# Shaping a minibinder against a nucleotidyltransferase

An arginine sits on a loop of the target, a nucleotidyltransferase family protein from the Patescibacteria group, with a leucine and a second arginine nearby. A 65-residue, three-helix minibinder is modelled against this site. All structures and binding effects here are predictions, not measurements, and may be mistaken.

Target sequence: MNELNQTILFLVEKLKEVDYCFIGSASLFIRGAKLNPRDIDILVEEKDFEGLKTVLTKEIGQEPLIKENKIVYSYQGVEVEAMIAGVDPLRDPGCLQKKENVEFSGILAPCMCLPEEILAYQKLGRVDRVEQAENILKNKKT

Starting binder: GLSEEELERLEMIETYFESAARIAEANGVDVELAFKGVEMILEEEPDAGEDSVARSIYMFIKANQ

This is the structural model for those sequences.
Amino acid sequence: MNELNQTILFLVEKLKEVDYCFIGSASLFIRGAKLNPRDIDILVEEKDFEGLKTVLTKEIGQEPLIKENKIVYSYQGVEVEAMIAGVDPLRDPGCLQKKENVEFSGILAPCMCLPEEILAYQKLGRVDRVEQAENILKNKKT
Amino acid sequence: GLSEEELERLEMIETYFESAARIAEANGVDVELAFKGVEMILEEEPDAGEDSVARSIYMFIKANQ
């Protein structure tokens, strides 16, 4: 068991009342991609950000670090980064309606859908991540 | 020569500039603008991971476009 898995399970449990999702390498990792992310990125709509921050501050027991377009917590050596759709220019306001539940370690983790992840990685020039996301999407067609 | 740590650092920095070039190409912007984003990250967030760096460069470009 590694700290990434523990952190994801912690977030799913504590944020169950919050409208959020995993994005980026965390969303691909949850789907089984061979990645070792050092950060777990999550996304909320603007209207849900204060609620997210309140829960995370309480449950992690620390005030976040405020960075340019994200807040950062450290949980068991894993950085948890929270971003706002629209403030993060890679994520349009309203995009959380496109999230989907992904099975992870016996629970359902909310993740941004793969087409949206592909678009974001294309904007970042991350051809490797686009390829990984496309492979996952292809293999889920049954 | 350079220590293992110094070689890893130089390779990481080289990766940042490669990431900036890819982002500039993907977004049709002058690579010089993206390279300024790398310089900012190296000064402000010297230990940022590859995914965080790419996102930060993209945000810098959008803010200065």

Residues belong to the binder unless marked as the target's. Each trial mutates the incumbent, the best design so far, and is compared with it.

## Glutamate 50 to tryptophan, arginine 55 to leucine, methionine 59 to leucine, lysine 62 to histidine

On helix 3, Glu50 grazes target Arg126, Arg55 pairs with target Asp88, and Met59 and Lys62 touch target Pro89. Is predicted binding lower or higher after these mutations?

Far lower. No reliable complex emerges, perhaps partly because leucine cannot replace the salt bridge.

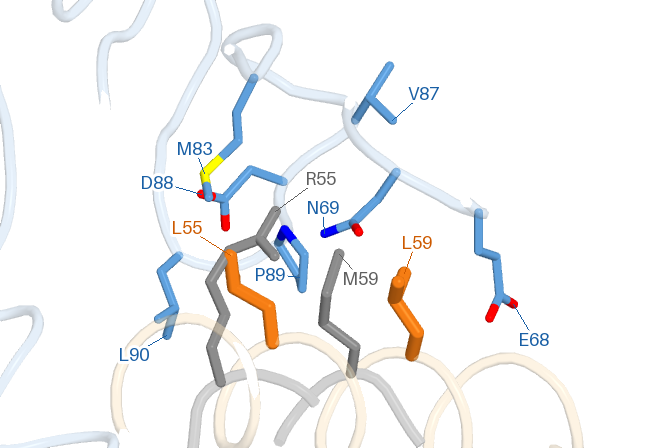
Leu55 and Leu59 near target Met83, Asp88 and Pro89, with old side chains gray, new ones orange and target residues blue. These views use one predicted model apiece and draw its polar contacts as dashes; the description keeps to bonds found in a majority of the models.

## Isoleucine 23, asparagine 27 and arginine 55 to tryptophan, tyrosine 58 to isoleucine

Ile23 and Tyr58 contact target Leu124, Asn27 hydrogen-bonds to target Lys123's backbone, and Arg55 bridges to target Asp88. Does the modelled binder become less sticky?

Yes, much less, with no dependable placement. Three bulky rings may crowd the interface while displacing polar contacts.

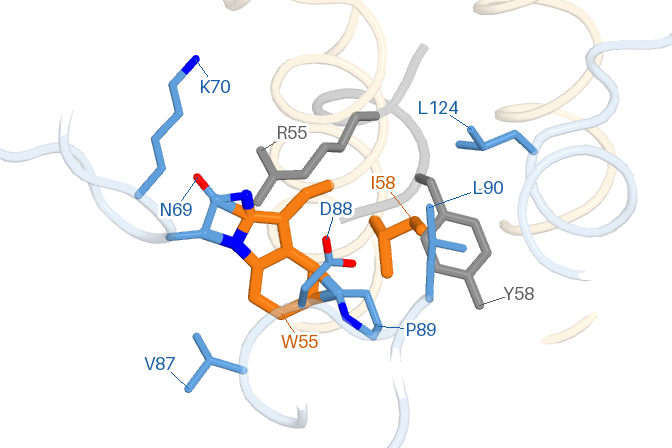
Trp55 and Ile58 near target Asp88, Pro89 and Leu124.

## Isoleucine 23 to phenylalanine

Ile23, on helix 1, rests against target Leu124. Weaker or stronger: predicted binding with phenylalanine?

Far stronger, and this becomes the incumbent. Phe23 only brushes target Lys123, but the binder shifts, bringing Thr15 against target Arg126 and Ser19 against target Gly125. Asn27 loses its hydrogen bond, and Glu50 replaces Asp51 as the partner of target Arg126 and Arg129. The gain probably comes from this repositioning more than from the ring's own contact.

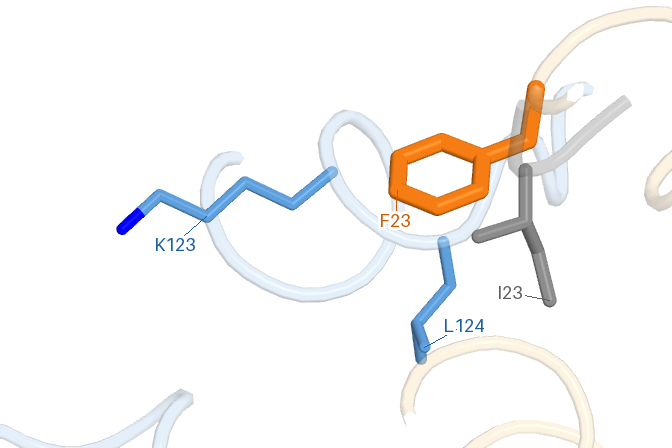
Phe23 replacing isoleucine near target Lys123 and Leu124.

## Aspartate 47 to tryptophan, glutamate 50 to leucine

Loop residue Asp47 pairs with target Arg38, and Glu50 with target Arg126 and Arg129. Is computed binding lower or higher without both acids?

Far lower, and no convincing pose remains. Three target arginines presumably lose their countercharges.

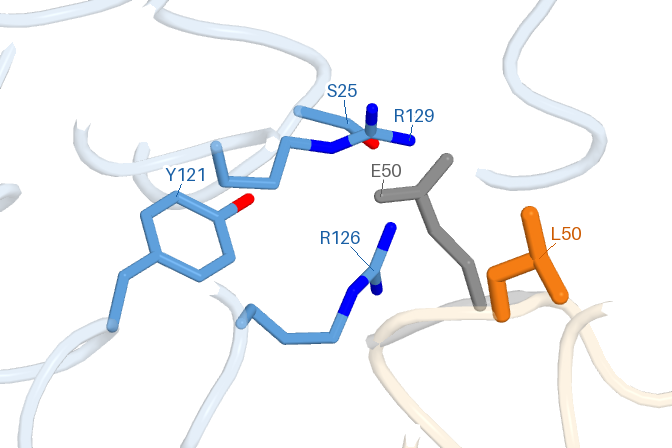
Leu50 near target Arg126 and Arg129.

## Glutamate 50 to leucine

Besides making salt bridges, Glu50 leans on target Ser25. With this mutation alone, is the binder expected to be less sticky?

Yes, much less. It finds no reliable position even with Asp47 intact, suggesting that nonpolar bulk cannot stand in for this carboxylate.

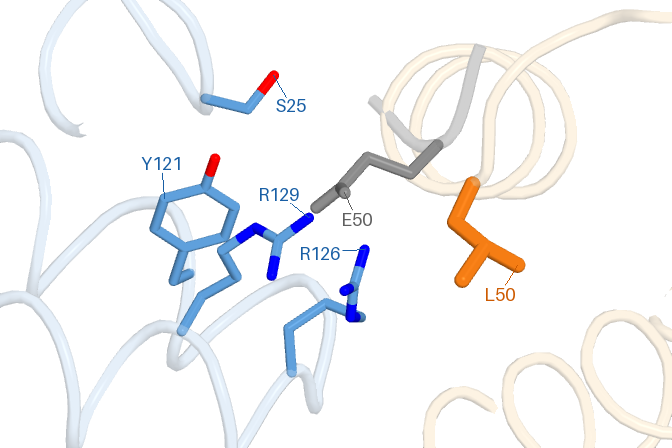
Leu50 near target Ser25, Arg126 and Arg129.

## Arginine 9 to glutamate, aspartate 51 to leucine

Arg9, on helix 1, lies near the like-charged target Arg38. Asp51, on helix 3, hydrogen-bonds to target Ser25 and Tyr121. Weaker or stronger: predicted binding with both replaced?

Far weaker, with no trustworthy complex. The lost hydrogen bonds may outweigh any relief from repulsion.

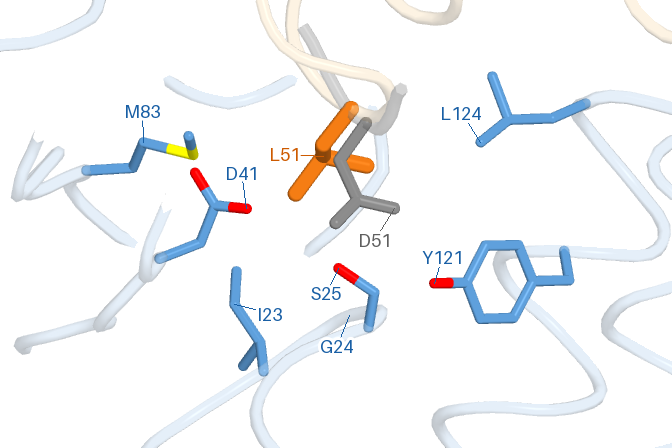
Leu51 near target Gly24, Ser25 and Tyr121.

## Aspartate 51 to lysine

Asp51 also sits near two acids, target Asp39 and Asp41. Is modelled binding lower or higher after reversing its charge?

Far lower, and the placement becomes uncertain. Accepting hydrogen bonds, which lysine's side chain cannot do, seems to matter more than complementing nearby charges.

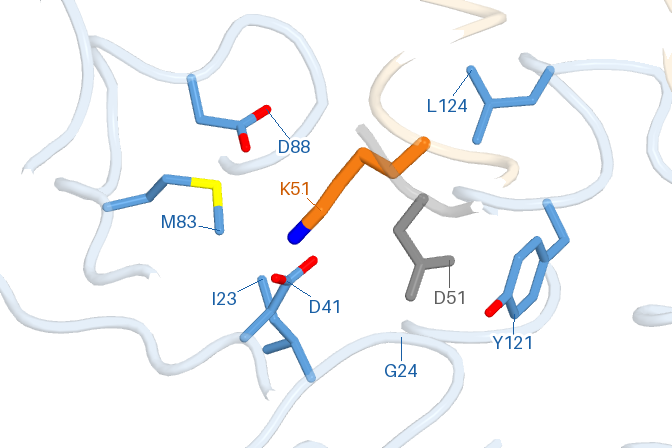
Lys51, laid onto the earlier pose, near target Asp41 and Tyr121.

## Glutamate 50 to aspartate

Glu50 reaches target Ser25, Arg126 and Arg129. Does a shorter acid make the modelled binder less sticky?

Yes, much less. Asp50 keeps both salt bridges but loses the contact with target Ser25, so reach apparently matters alongside charge.

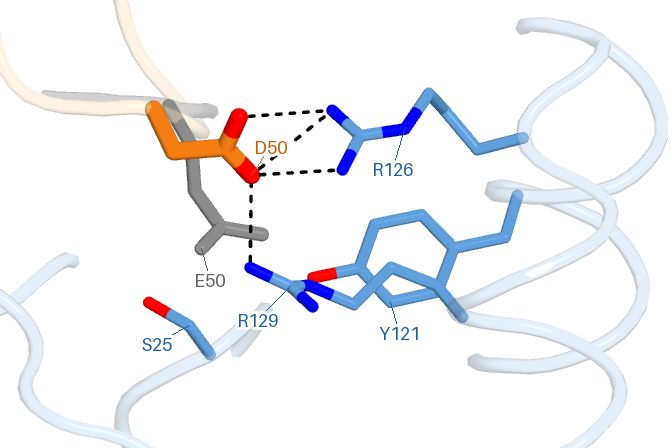
Asp50 near target Ser25, Arg126 and Arg129.

## Arginine 9 to asparagine, glutamate 50 to aspartate, alanine 54 to glycine, tyrosine 58 to glutamine

Arg9 neighbours target Arg38, Glu50 holds its arginine pair, and Ala54 and Tyr58 cover target Leu124. Weaker or stronger: expected binding with these mutations?

Far weaker, without a credible pose. Asp50 is already costly alone, and glycine may also loosen helix 3.

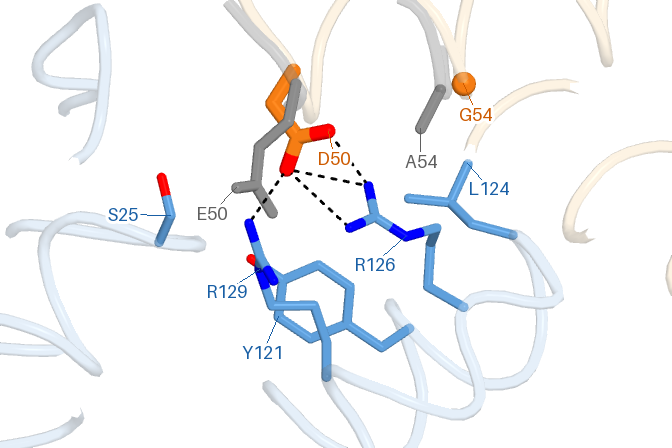
Asp50 and Gly54 near target Leu124, Arg126 and Arg129.

## Lysine 62 to glutamine

In the incumbent, Lys62 has no lasting target contact. Is predicted binding lower or higher with glutamine?

Far lower. Gln62 has no partner either. Elsewhere, Thr15 and Ser19 lose their packing while Phe23 and Ser52 gain contacts. Nothing at position 62 itself explains the drop.

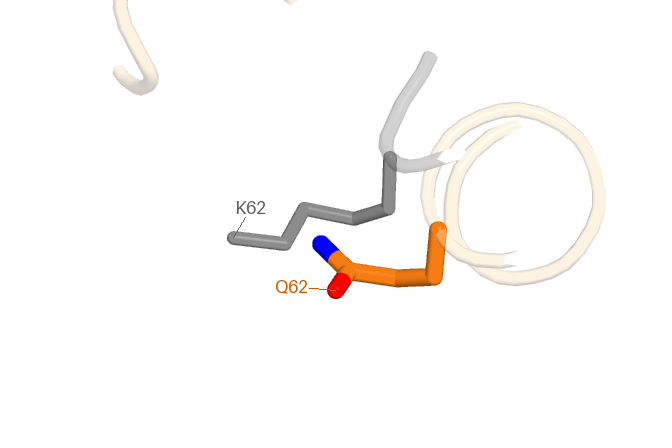
Gln62 replacing lysine, with no target residue close enough to draw.

## Aspartate 47 to glutamate

Asp47 forms a salt bridge with target Arg38. With a longer acid, is the binder predicted to become less sticky?

No, about equally sticky, so Asp47 stays. Glu47 keeps the bridge and adds a backbone hydrogen bond to the same arginine, suggesting that the loop accommodates either length.

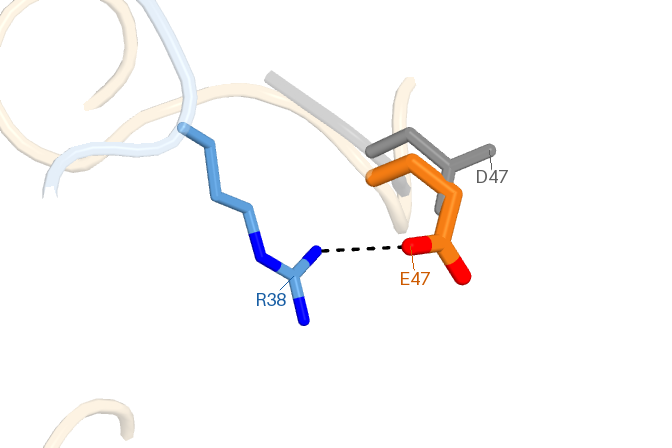
Glu47 beside target Arg38.

## Aspartate 51 to methionine

Asp51 nestles against target Gly24 and Ser25. Weaker or stronger: computed binding with methionine?

Far weaker, with no settled arrangement. Like leucine and lysine, methionine probably cannot reproduce the hydrogen bonds to target Ser25 and Tyr121.

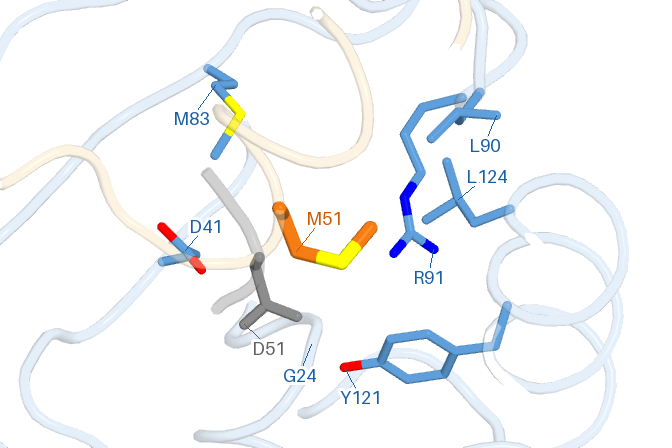
Met51 near target Gly24, Met83 and Tyr121.

## Threonine 15 to glutamate, asparagine 27 to glutamine

On helix 1, Thr15 touches target Arg126, while Asn27 has no regular partner. Is predicted binding lower or higher after both mutations?

Higher, and both are carried forward. Glu15 forms a salt bridge with target Arg126, despite also lying against the acidic target Asp128. Gln27 remains unengaged. The bridge is the likelier cause, though neither mutation is tested alone.

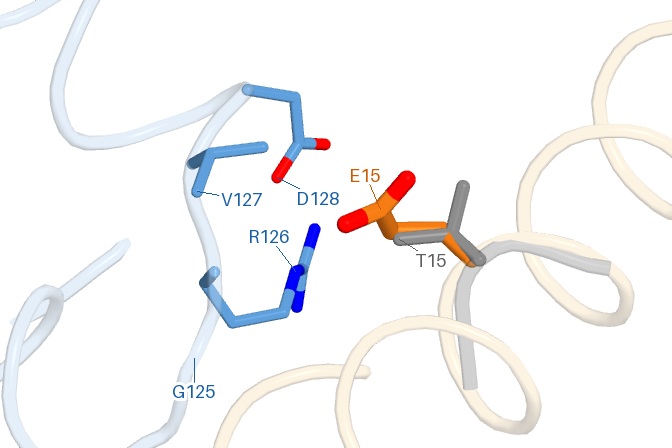
Glu15 near target Arg126 and Asp128.

## Arginine 9 to lysine, tyrosine 16 to arginine

Arg9 lies against target Arg38, and Tyr16 skims target Arg126. Does the modelled binder become less sticky?

Yes, much less, and no dependable complex forms. An added positive charge near target Arg126 may be repelled, though Lys9 could also contribute.

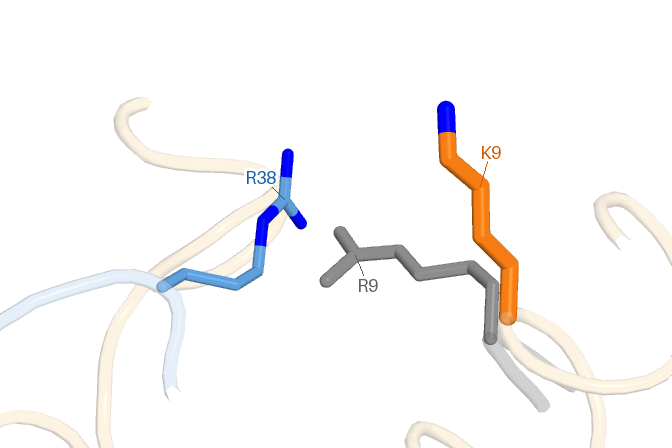
Lys9, laid onto the earlier pose, near target Arg38.

## Glutamate 8 to glutamine, glutamate 15 to aspartate, aspartate 51 to arginine, arginine 55 to histidine

Glu8 hydrogen-bonds to target Asn36, and Asp51 to target Ser25 and Tyr121. Glu15 pairs with target Arg126, and Arg55 with target Asp41 and Asp88. Weaker or stronger: predicted binding with all four changed?

Far weaker, with no reliable placement. Losing Asp51 could suffice, judging by its other replacements.

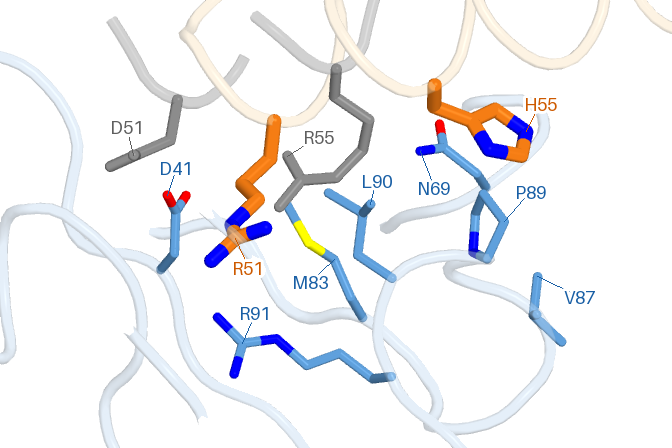
Arg51 and His55 near target Asp41, Met83 and Leu90.

## Methionine 59 to lysine

Met59, on helix 3, rests on target Pro89. Is computed binding lower or higher with lysine?

Neither; it is essentially the same, and the incumbent stands. Lys59 bridges to target Glu68 instead, Arg55 gains target Leu90, and Phe23 leaves target Lys123. These exchanges may cancel out.

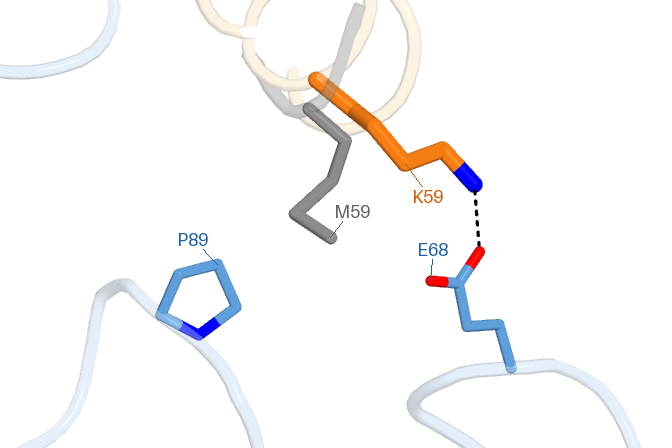
Lys59 near target Glu68 and Pro89.

## Methionine 12 to arginine, glutamate 15 to threonine

Met12 lightly touches target Arg126 and Arg129, and Glu15 pairs with the former. Is this variant expected to be less sticky?

Yes, much less. Arg12 meets target Arg38, Thr15 has no stable partner, and Ser19 loses its packing. Repulsion and the missing bridge plausibly outweigh a new pairing between Glu45 and target Lys70.

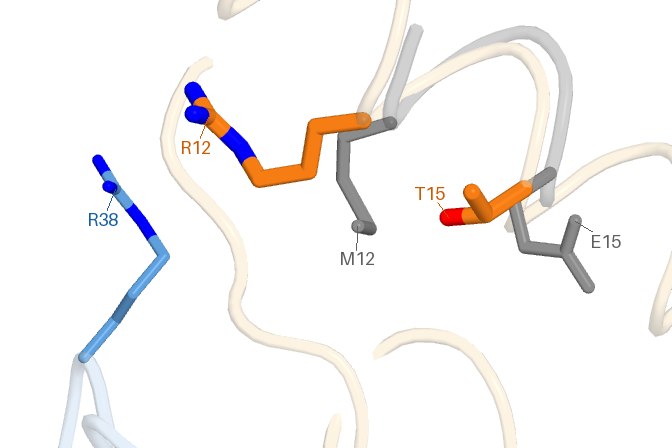
Arg12 and Thr15 with target Arg38, the old binder laid onto the new pose.

## Glutamate 45 to aspartate, tyrosine 58 to leucine, methionine 59 to lysine, lysine 62 to methionine

Loop residue Glu45 pairs with target Lys67. Tyr58 spans target Pro89, Leu90 and Leu124, Met59 touches target Pro89, and Lys62 is unengaged. Weaker or stronger: modelled binding with these mutations?

Stronger, and all four enter the incumbent. Leu58 keeps target Leu124, Lys59 bridges to target Glu68, and Arg55 gains target Leu90. Asp45 and Met62 make no persistent contact. Since Lys59 alone changes little, the gain probably involves the other mutations, but the contacts do not show how.

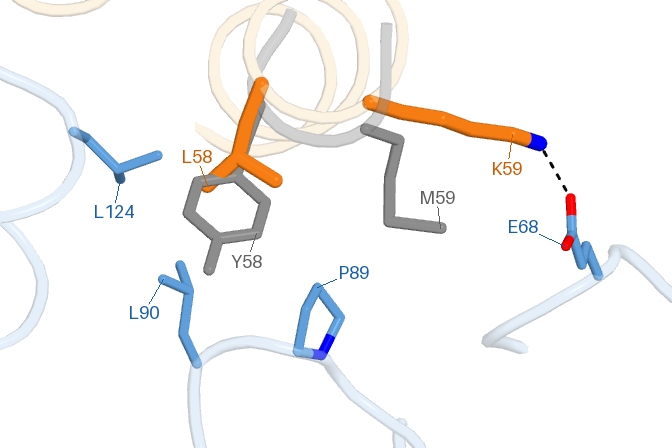
Leu58 and Lys59 near target Glu68, Pro89 and Leu124.

## Methionine 12 to arginine, arginine 22 to tyrosine, glutamate 39 to arginine, lysine 59 to methionine

Met12 grazes target Arg126 and Arg129, Arg22 hydrogen-bonds to target Gly125's backbone, and Lys59 pairs with target Glu68. Glu39, on helix 2, has no steady partner. Is predicted binding lower or higher afterwards?

Far lower, with no convincing pose. Lost polar contacts and Arg12's charge near the target's arginines are possible causes.

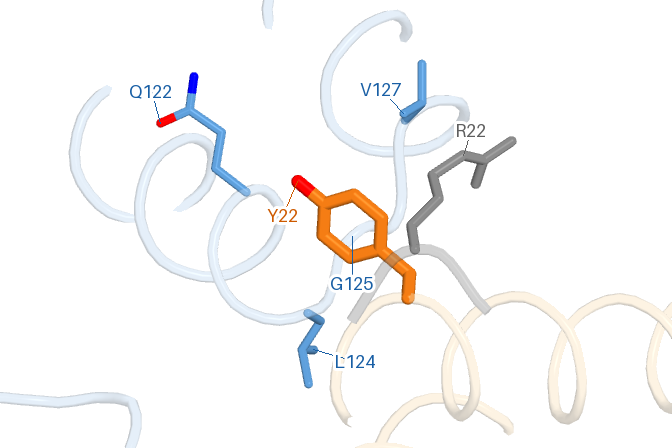
Tyr22 near target Gly125 and Val127.

## The resulting design and what the target wants

The best design carries Glu15, Phe23, Gln27, Asp45, Leu58, Lys59 and Met62, and is predicted to bind far better than the starting binder.

Final sequence: GLSEEELERLEMIEEYFESAARFAEAQGVDVELAFKGVEMILEEDPDAGEDSVARSILKFIMANQ

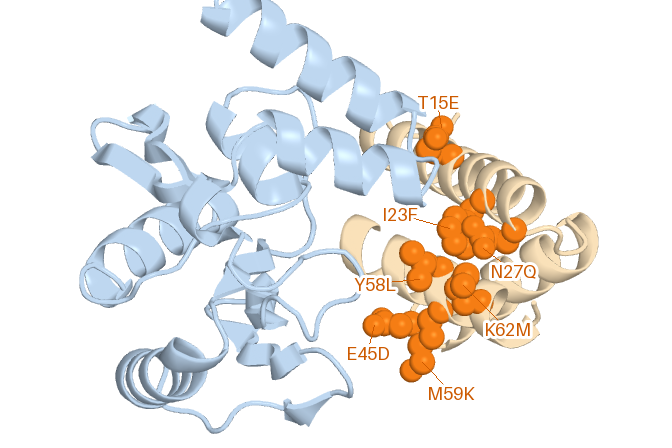
The final complex, with the target pale blue, the binder pale orange and mutated side chains as orange spheres.

The predictions favor acids facing the target's arginines. Position 50 needs glutamate's charge and length to reach target Ser25, Arg126 and Arg129. Glu15 also appears to suit target Arg126, and either acid at position 47 serves target Arg38. Asp51, hydrogen-bonded to target Ser25 and Tyr121, tolerates none of the replacements tried.

Around these, the favored design places nonpolar Ala54 and Leu58 on target Leu124, Arg55 against target Asp88, and Arg22 on target Gly125's backbone, though no trial isolates their contributions. Phenylalanine at position 23 brings a large predicted gain, apparently by shifting the pose, while position 59 accepts methionine or lysine.

The predictions disfavor shortening or neutralizing Glu50, replacing Asp51 and, less certainly, adding arginine at position 12 or 16. Glutamine at position 62 also fares badly, so even a residue without target contacts cannot be assumed free to change.